# Designing a minibinder for a cystatin domain-containing protein

Our target is a cystatin domain-containing protein from Mirini.

Target sequence: MFRFFVLAFALVAATNAINLDAIKPIAGGLMKGTVAQEKLQSVLAQANSDEKVKSIDNVKMQVVAGIRFIVDFTTQEDKQCTAIWVDAPWKNPKIQNVSVSCK

Starting minibinder: SLKEYLEYFEMMNSVQKAIFAASLTRGYLENGIDDEEDLETLISMKRLVRENHIDKVKELVREYYGGKDPELSEELVNAFDAFKEAYDKMVNQ

Computed backbone of the complex, before any changes:
């Protein structure tokens, strides 16, 4: 309990001074990433998509307020799809702004 | 848990690590953190943000905001110093 009080006080002071939107351009840029197929399947389920993942073809990530994922995948019916979401661990649900698009 | 994010954190460059750690800190302060394991993971991420990485982020903040909004620039710089001080006190007891 003592260490929670000290850290919580410092965290409150720190966040009052930080404007994360103002430094987003510095954090920009896409980078190569990875994601477990089971994780992608759960993201699709959250978006009410019935697509079943066969393989993950490409993963890109971007540090924002959280981590933005851009995932190209192939379905069990051989459709080419892209899923985009933001993973923000402090939110409920953690997975935000899911977009799924198939050709 | 925050532990699953350590893999992604290690893939980030120094500026990205600092921004992600600050985003987590702000997010959890707004929503609360009562899971000791998540708190320890957040502290572990702060340890992986080396002091020269913090100095680079502070330099970029000063460059971007120093002439536009000097009060905000100084508040952001002080926020990182306060976070480091609180972390060091917790670890050293």
């Amino acid at each position: 309990m003592f260490r929670f009080f000290v850290l919580a006080f410092a965290l409150v002071a720190a966040t009052n001074a930080i404007n994360l939107d103002a430094i987003k351009p510095i954090a920009g840029g896409l980078m190569k990433g990875t994601v477990a197929q089971e994780k992608l399947q759960s993201v699709l389920a959250q978006a009410n998509s019935d697509e079943k993942v066969k393989s993950i073809d490409n993963v890109k990530m971007q540090v924002v307020a959280g981590i933005r994922f851009i995932v190209d995948f192939t379905t069990q019916e051989d459709k080419q799809c892209t899923a985009i979401w933001v993973d923000a661990p402090w939110k409920n649900p953690k997975i935000q702004n899911v977009s799924v698009s198939c050709k | 848990s925050l532990k699953e994010y350590l893999e992604y954190f290690e893939m980030m460059n120094s500026v990205q690590k600092a921004i992600f750690a600050a985003s987590l800190t702000r997010g959890y302060l707004e929503n609360g953190i009562d899971d000791e394991e998540d708190l320890e993971t957040l502290i572990s991420m702060k340890r992986l943000v080396r002091e020269n990485h913090i100095d680079k982020v502070k330099e970029l903040v000063r460059e971007y905001y120093g002439g536009k909004d000097p009060e905000l620039s100084e508040e952001l710089v002080n926020a990182f110093d306060a976070f480091k001080e609180a972390y060091d006190k917790m670890v050293n007891q």

Every structure and every effect on binding we discuss comes from computation, not from experiment.

## Trial 1: F20M+L29F+L60V+Y65R

Versus the running best, here the starting design, the F20M+L29F+L60V+Y65R variant is probably a far weaker binder. Beforehand, the binder's Phe20 lies against target Gly66 and Ile67, and its Leu60 against target Ile26, while its Leu29 and Tyr65 have no regular partner. Afterward, the model cannot place the binder reliably. Losing an aromatic ring and shortening a leucine may weaken those nonpolar contacts, but we cannot single out a replacement. We keep the starting design.

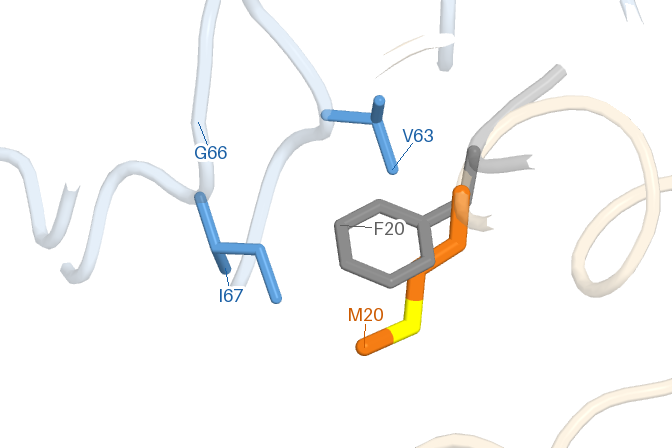
F20M near target Val63, Gly66 and Ile67, with the old side chain in gray, the new one in orange and target residues in blue. Dashes in these pictures mark polar contacts in a single prediction; a bond that most other predictions lack is treated as absent in the text.

## Trial 2: E40A

When E40A is introduced into the running best, predicted binding declines. Position 40, in the binder's third helix, has no lasting contact with the target as either glutamate or alanine. The binder sits differently, but the contacts don't explain the loss. Glu40 stays.

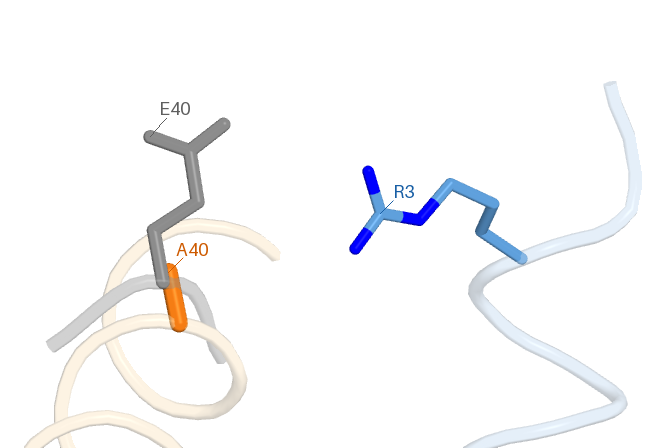
E40A, with target Arg3.

## Trial 3: E7P

For E7P, the model expects binding to rise. Neither residue at this position in the binder's first helix engages the target. Yet the binder moves: its Val15 now meets target Ala27, its Gln16 hydrogen-bonds to that alanine's backbone, and its Val61 reaches target Ile26. Proline constrains the backbone, so it may act indirectly, by changing how the helix sits. We carry E7P forward.

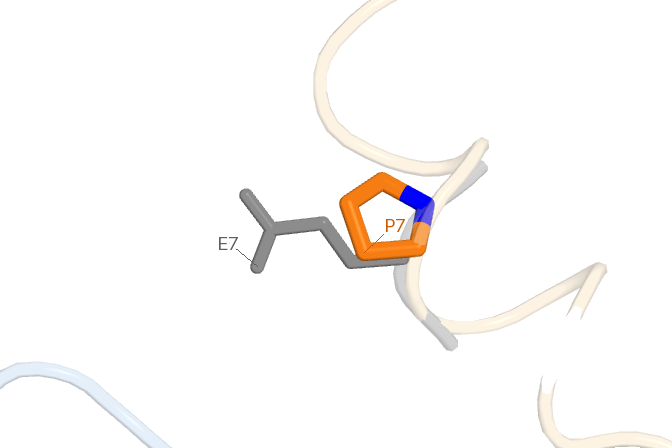
E7P, with no target residue close enough to be drawn.

## Trial 4: Y28H+N31Q+Y65Q+F83Y

If the binder is given Y28H+N31Q+Y65Q+F83Y, it will likely bind the target worse. In the binder's second helix, His28 keeps contact with target Trp90 but loses the tyrosine's packing and backbone hydrogen bond with target Pro89. Binder position 31 only grazes that tryptophan either way.

The binder's Tyr65 had been touching target Ala22 and Ile26, hydrogen-bonding to the former's backbone, and its Phe83 had covered target Leu11, Ala14 and Ile18. Neither replacement keeps those contacts, and the binder shifts. Several losses plausibly add up, and we keep none of these changes.

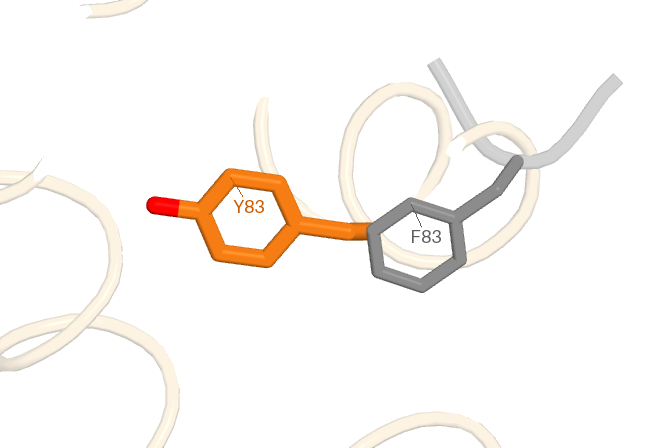
F83Y, with the old binder overlaid on the new pose and no target residue close enough to be drawn.

## Trial 5: Y8E

Versus the running best, the Y8E variant is probably a much weaker binder. Tyr8, in the binder's first helix, rests against target Met61, Ile67 and Phe69 and hydrogen-bonds to the backbone of target Thr34. Glutamate retains only the Met61 and Ile67 contacts. The binder also moves, and its Val15 and Gln16 lose their contacts with target Ala27. In this particular design, the ring may help hold the binder in position. Tyr8 stays.

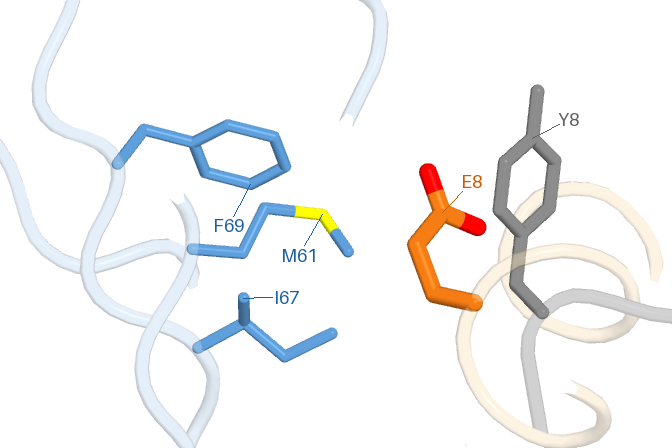
Y8E, with the old binder overlaid on the new pose, beside target Met61, Ile67 and Phe69.

## Trial 6: K46A

When K46A is introduced into the running best, computed binding improves. Position 46, in the binder's third helix, touches target Leu11 before and after, and a small nonpolar side chain may suit that leucine better than a charged one. Elsewhere, the binder's Asn13 gains a hydrogen bond to the backbone of target Ala27, though its Val61 and Phe80 let go of target Ile26 and Ile23, respectively. K46A joins the running best.

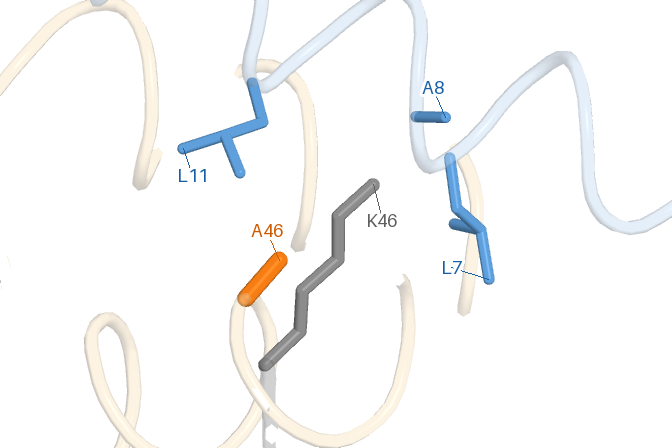
K46A, with target Leu7, Ala8 and Leu11.

## Trial 7: M11L

For M11L, the model expects binding to hold about level. Met11, in the binder's first helix, leans on target Met61, whereas the branched leucine only brushes target Met31 and Met61. New contacts elsewhere, including binder Val61 with target Ile26, may compensate. We keep Met11.

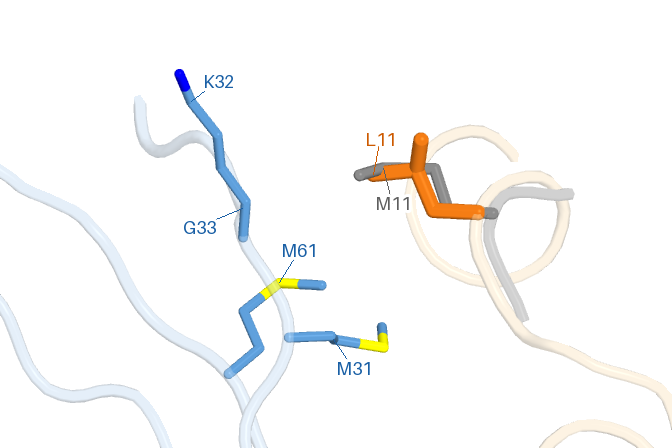
M11L, with target Met31, Lys32, Gly33 and Met61.

## Trial 8: Y5F

If the binder is given Y5F, it will likely bind the target about as well. Removing the hydroxyl from this first-helix residue costs a hydrogen bond to target Asp87. The ring still lies against target Asp87 and Pro89, and now reaches Ile67 too. That suggests packing can make up for the bond. With no clear gain, Tyr5 stays.

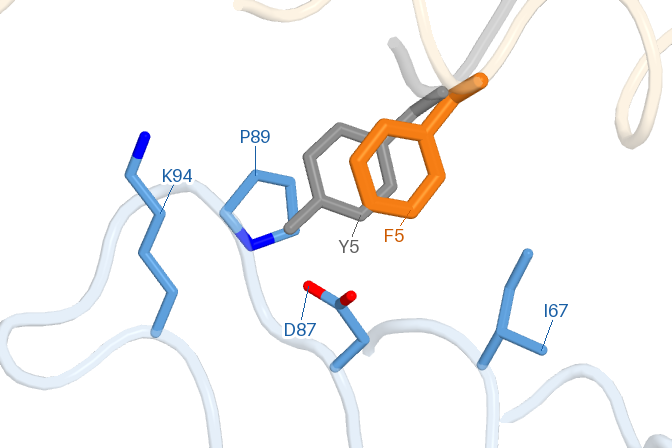
Y5F, with target Ile67, Asp87, Pro89 and Lys94.

## Trial 9: L24A+E85K

Versus the running best, the L24A+E85K variant is probably the stronger binder. In the binder's second helix, Leu24 touches target Pro89 and Trp90, while alanine touches only Trp90. The binder's Phe20 now reaches that tryptophan too, although its Tyr28 loses the hydrogen bond to target Pro89. Binder position 85 engages the target in neither form. A smaller residue may let the helix settle around the tryptophan, but we cannot separate the replacements. Both go forward.

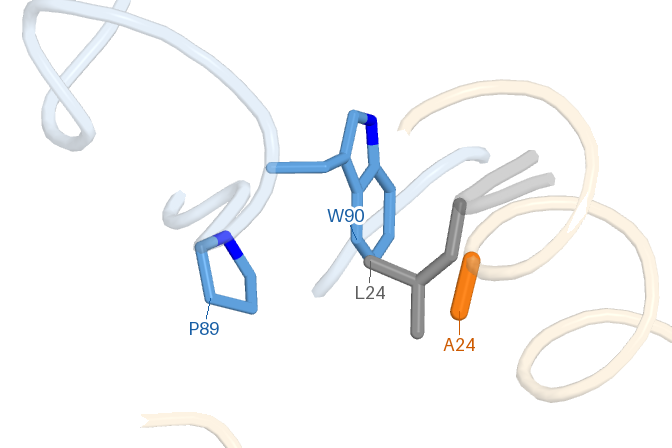
L24A, with target Pro89 and Trp90.

## Trial 10: L48K+G67E

When L48K+G67E is introduced into the running best, predicted binding holds roughly steady. These binder positions, in the third helix and a loop, make no persistent target contact before or after, which may be why the new charges are tolerated. The binder's Met11 loses touch with target Met31 at little apparent cost. We keep neither replacement.

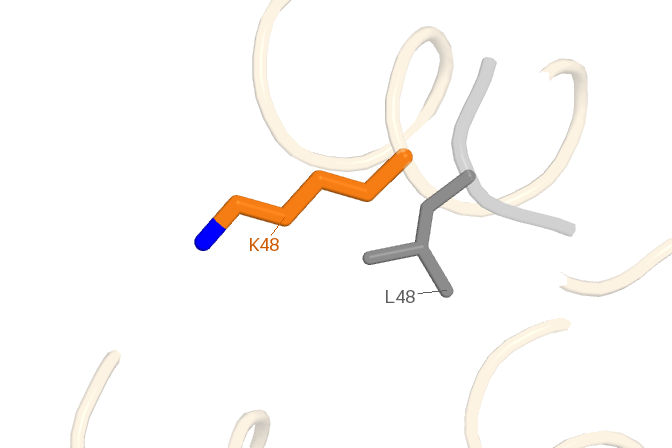
L48K, with no target residue close enough to be drawn.

## Trial 11: Y5F+L42M+Y64W+A86G

For Y5F+L42M+Y64W+A86G, the model expects binding to fall. The binder's Phe5 makes the same trade we saw earlier, its position 42 stays off the interface, and its Trp64 meets target Pro25 and Ile26 as the tyrosine did. Its Gly86, however, loses the alanine's contact with target Leu11 and merely skims Ala10, while its Tyr65 releases target Ala22.

Y5F was neutral alone, so suspicion falls on the others or the combination. Glycine, for one, could loosen the fifth helix. The running best is unchanged.

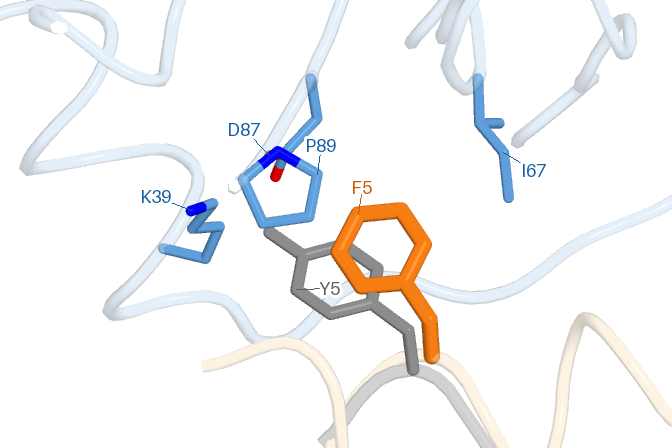
Y5F, with target Lys39, Ile67, Asp87 and Pro89.

## Trial 12: V15G+F20H+E36K+Y65K

If the binder is given V15G+F20H+E36K+Y65K, it will likely bind the target far worse. Consider what the binder gives up: Val15 against target Ile23, Ile26 and Ala27; Phe20 against target Gly66, Ile67 and Trp90; and Tyr65 against target Ala22 and Ile26. Only its Glu36 had no stable partner. No dependable binding arrangement emerges, plausibly because so much nonpolar surface disappears together. We discard the set.

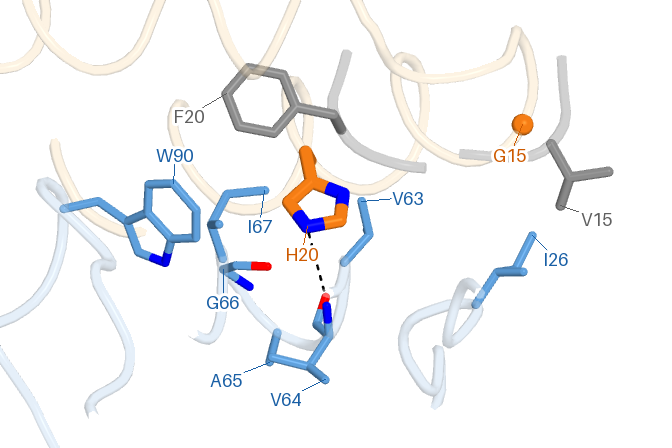
F20H and V15G, with target Ile26, Val63, Gly66, Ile67 and Trp90 among the residues drawn.

## Trial 13: M90K

Versus the running best, the M90K variant is probably the weaker binder. Met90, in the binder's fifth helix, nestles against target Leu7, while lysine makes only glancing contact with target Val6. The binder's Met11 also loses target Met31. A charged tip may fit this greasy stretch less well than methionine does, and Met90 stays.

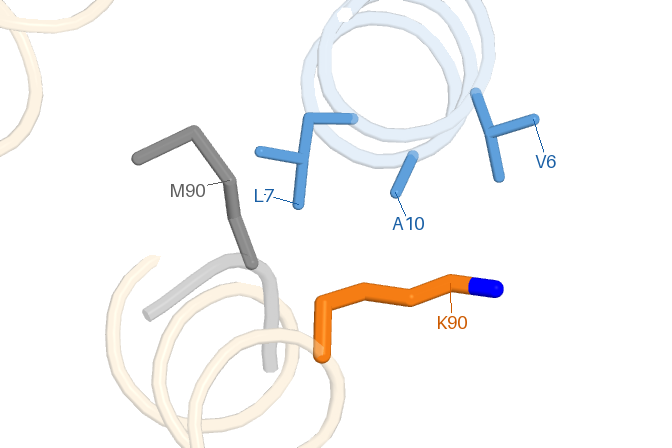
M90K, with target Val6, Leu7 and Ala10.

## Trial 14: L48K

When L48K is introduced into the running best, this time alone, modelled binding is essentially unchanged. Neither side chain engages the target, consistent with the earlier pairing with G67E. The binder keeps Leu48.

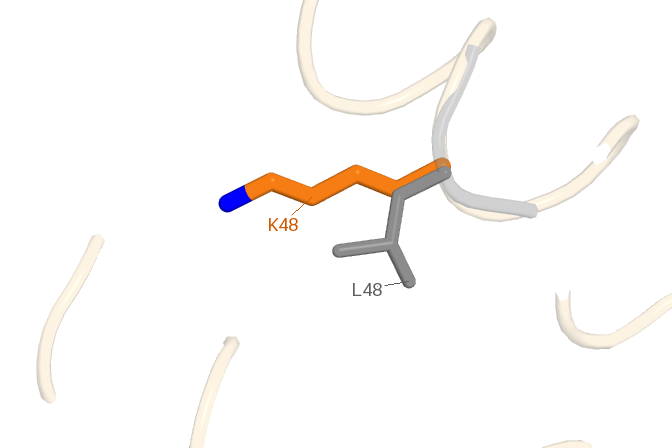
L48K, with no target residue near enough to show.

## Trial 15: A24F+L76S

For A24F+L76S, the model expects binding to fall sharply. The binder's Ala24 had been touching target Trp90, and its Leu76, in the fifth helix, target Asn19 and Ala22. Now the model finds no convincing placement. Phenylalanine may crowd the tryptophan, which would fit the gain that accompanied L24A, but losing the leucine's nonpolar bulk could matter as much. We take neither.

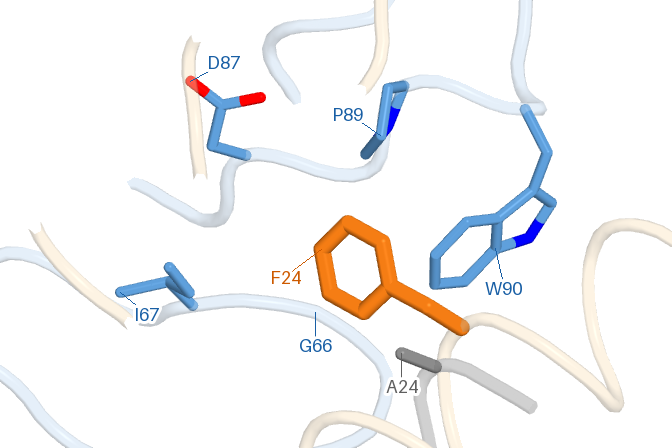
A24F, with target Gly66, Ile67, Asp87, Pro89 and Trp90.

## Trial 16: I19L+R26K+Y64L+F83E

If the binder is given I19L+R26K+Y64L+F83E, it will likely bind the target less well. The binder's Leu19 keeps target Val63 and swaps Ile23 for Val64. Its Lys26 lacks the arginine's hydrogen bond to target Asn16. Its Leu64 scarcely reaches target Ile26, where tyrosine covered both Pro25 and Ile26, and its Glu83 gives up target Leu11. The lost rings and hydrogen bond may all contribute. We stay with the running best.

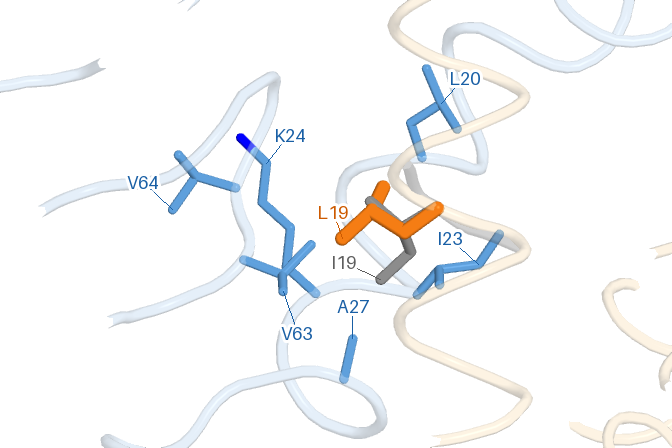
I19L, with target Leu20, Ile23, Lys24, Ala27, Val63 and Val64.

## Trial 17: S1W+M90L

Versus the running best, the S1W+M90L variant is probably the poorer binder. The binder's first residue only grazes target Lys94 in either form, and its Leu90 keeps the methionine's contact with target Leu7. Its Glu36 even gains a contact with target Met1. These contacts don't account for the decline, and we drop both replacements.

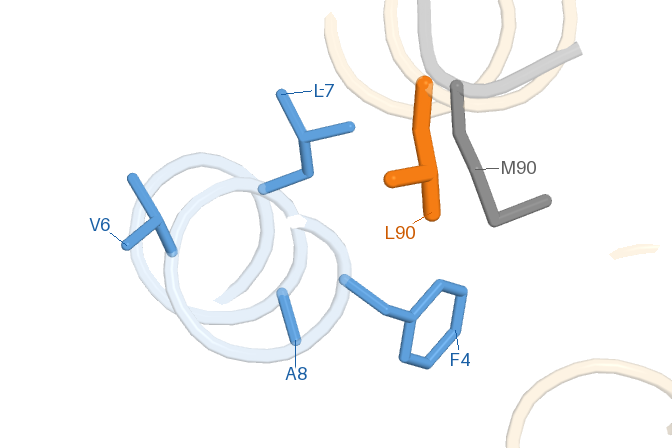
M90L, with target Phe4, Val6, Leu7 and Ala8.

## Trial 18: S23G+E36N

When S23G+E36N is introduced into the running best, predicted binding declines steeply. Ser23, in the binder's second helix, fits against target Ala65 and Trp90, while glycine hardly reaches the tryptophan. Binder position 36 has no regular partner either way. Farther off, the binder's Asn13 loses its bond to target Ala27, and its Leu76 leaves target Asn19 and Ala22. Glycine may open a gap and weaken the helix, though it isn't tested alone. We keep neither change.

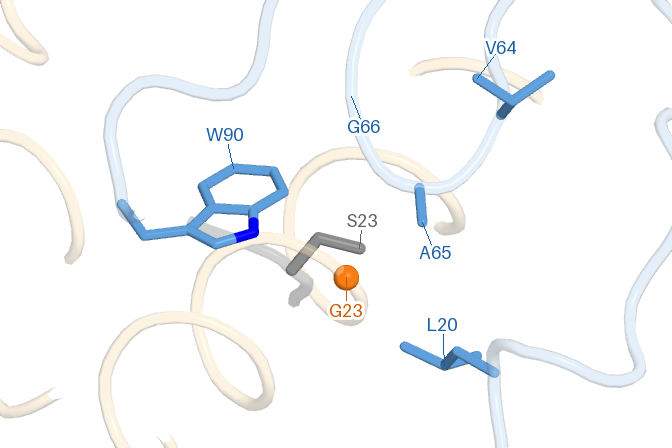
S23G, with target Leu20, Val64, Ala65, Gly66 and Trp90.

## Trial 19: Y8E+H53P+E74K+F80L

For Y8E+H53P+E74K+F80L, the model expects binding to rise. The binder's Glu8 again keeps target Met61 and Ile67 while losing Thr34 and Phe69. Its Leu80 gives up the phenylalanine's contacts with target Ile18 and Ile23, and its positions 53 and 74 remain off the interface.

But the binder repositions. Its Tyr5 gains a hydrogen bond to target Lys39, its Asn13 switches its hydrogen bond from the backbone of target Ala27 to that of Ile26, and its Val15 moves from target Ile26 to Pro25. Remember that Y8E alone was strongly unfavorable in an earlier design. Its effect seems to depend on context, and no single replacement gets the credit here. All four go forward.

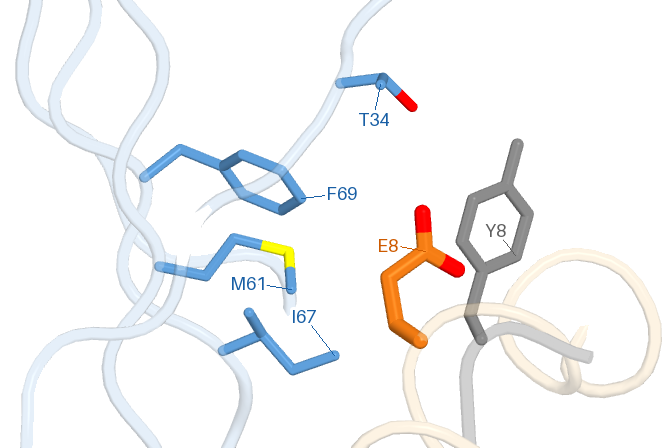
Y8E, with the old binder overlaid on the new pose, beside target Thr34, Met61, Ile67 and Phe69.

## The final design

That variant is our overall best, carrying E7P+Y8E+L24A+K46A+H53P+E74K+F80L+E85K. Its interface is modelled with confidence, and it is predicted to bind far better than the starting design.

Final sequence: SLKEYLPEFEMMNSVQKAIFAASATRGYLENGIDDEEDLETLISMARLVRENPIDKVKELVREYYGGKDPELSKELVNALDAFKKAYDKMVNQ

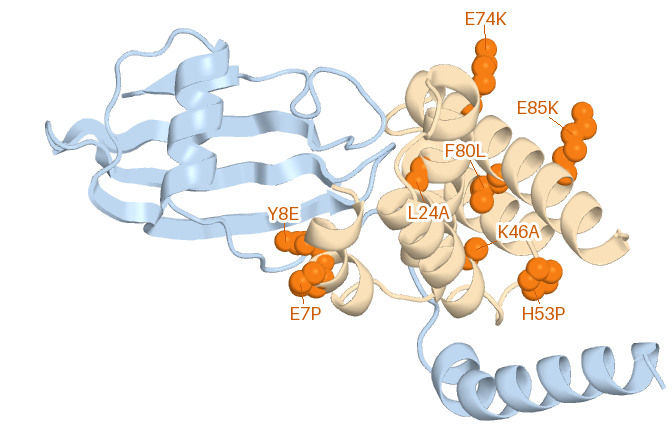
The whole final complex, with the target in pale blue, the binder in pale orange and side chains that differ from the start as orange spheres.

## What this target wants from a binder

The predictions favor a closely fitting second helix against the target's Val63 to Ile67 and its Pro89 and Trp90. On the binder, that means nonpolar Ile19, aromatic Phe20 and Tyr28, and small Ser23 and Ala24. Binder Met11 and Met12 extend the packing across target Met61, Val63 and Ile67. Binder position 5 takes either tyrosine or phenylalanine beside target Asp87 and Pro89, while the preference at position 8 appears to depend on the rest of the design.

They also favor a hold on the target loop from Lys24 to Gly28. There the binder offers nonpolar Val15 and Leu60, a backbone hydrogen bond from Asn13, aromatic Tyr64 and Tyr65, and a salt bridge from Glu63 to target Lys24.

The predictions argue against glycine at binder positions 15 and 23, bulk at 24, and giving up the rings at 20, 28, 64 and 65, though all that evidence comes from combined replacements. Tested alone, lysine at 90 and alanine at 40 are also disfavored. And as E40A and E7P show in opposite directions, a residue with no lasting target contact can still change predicted binding.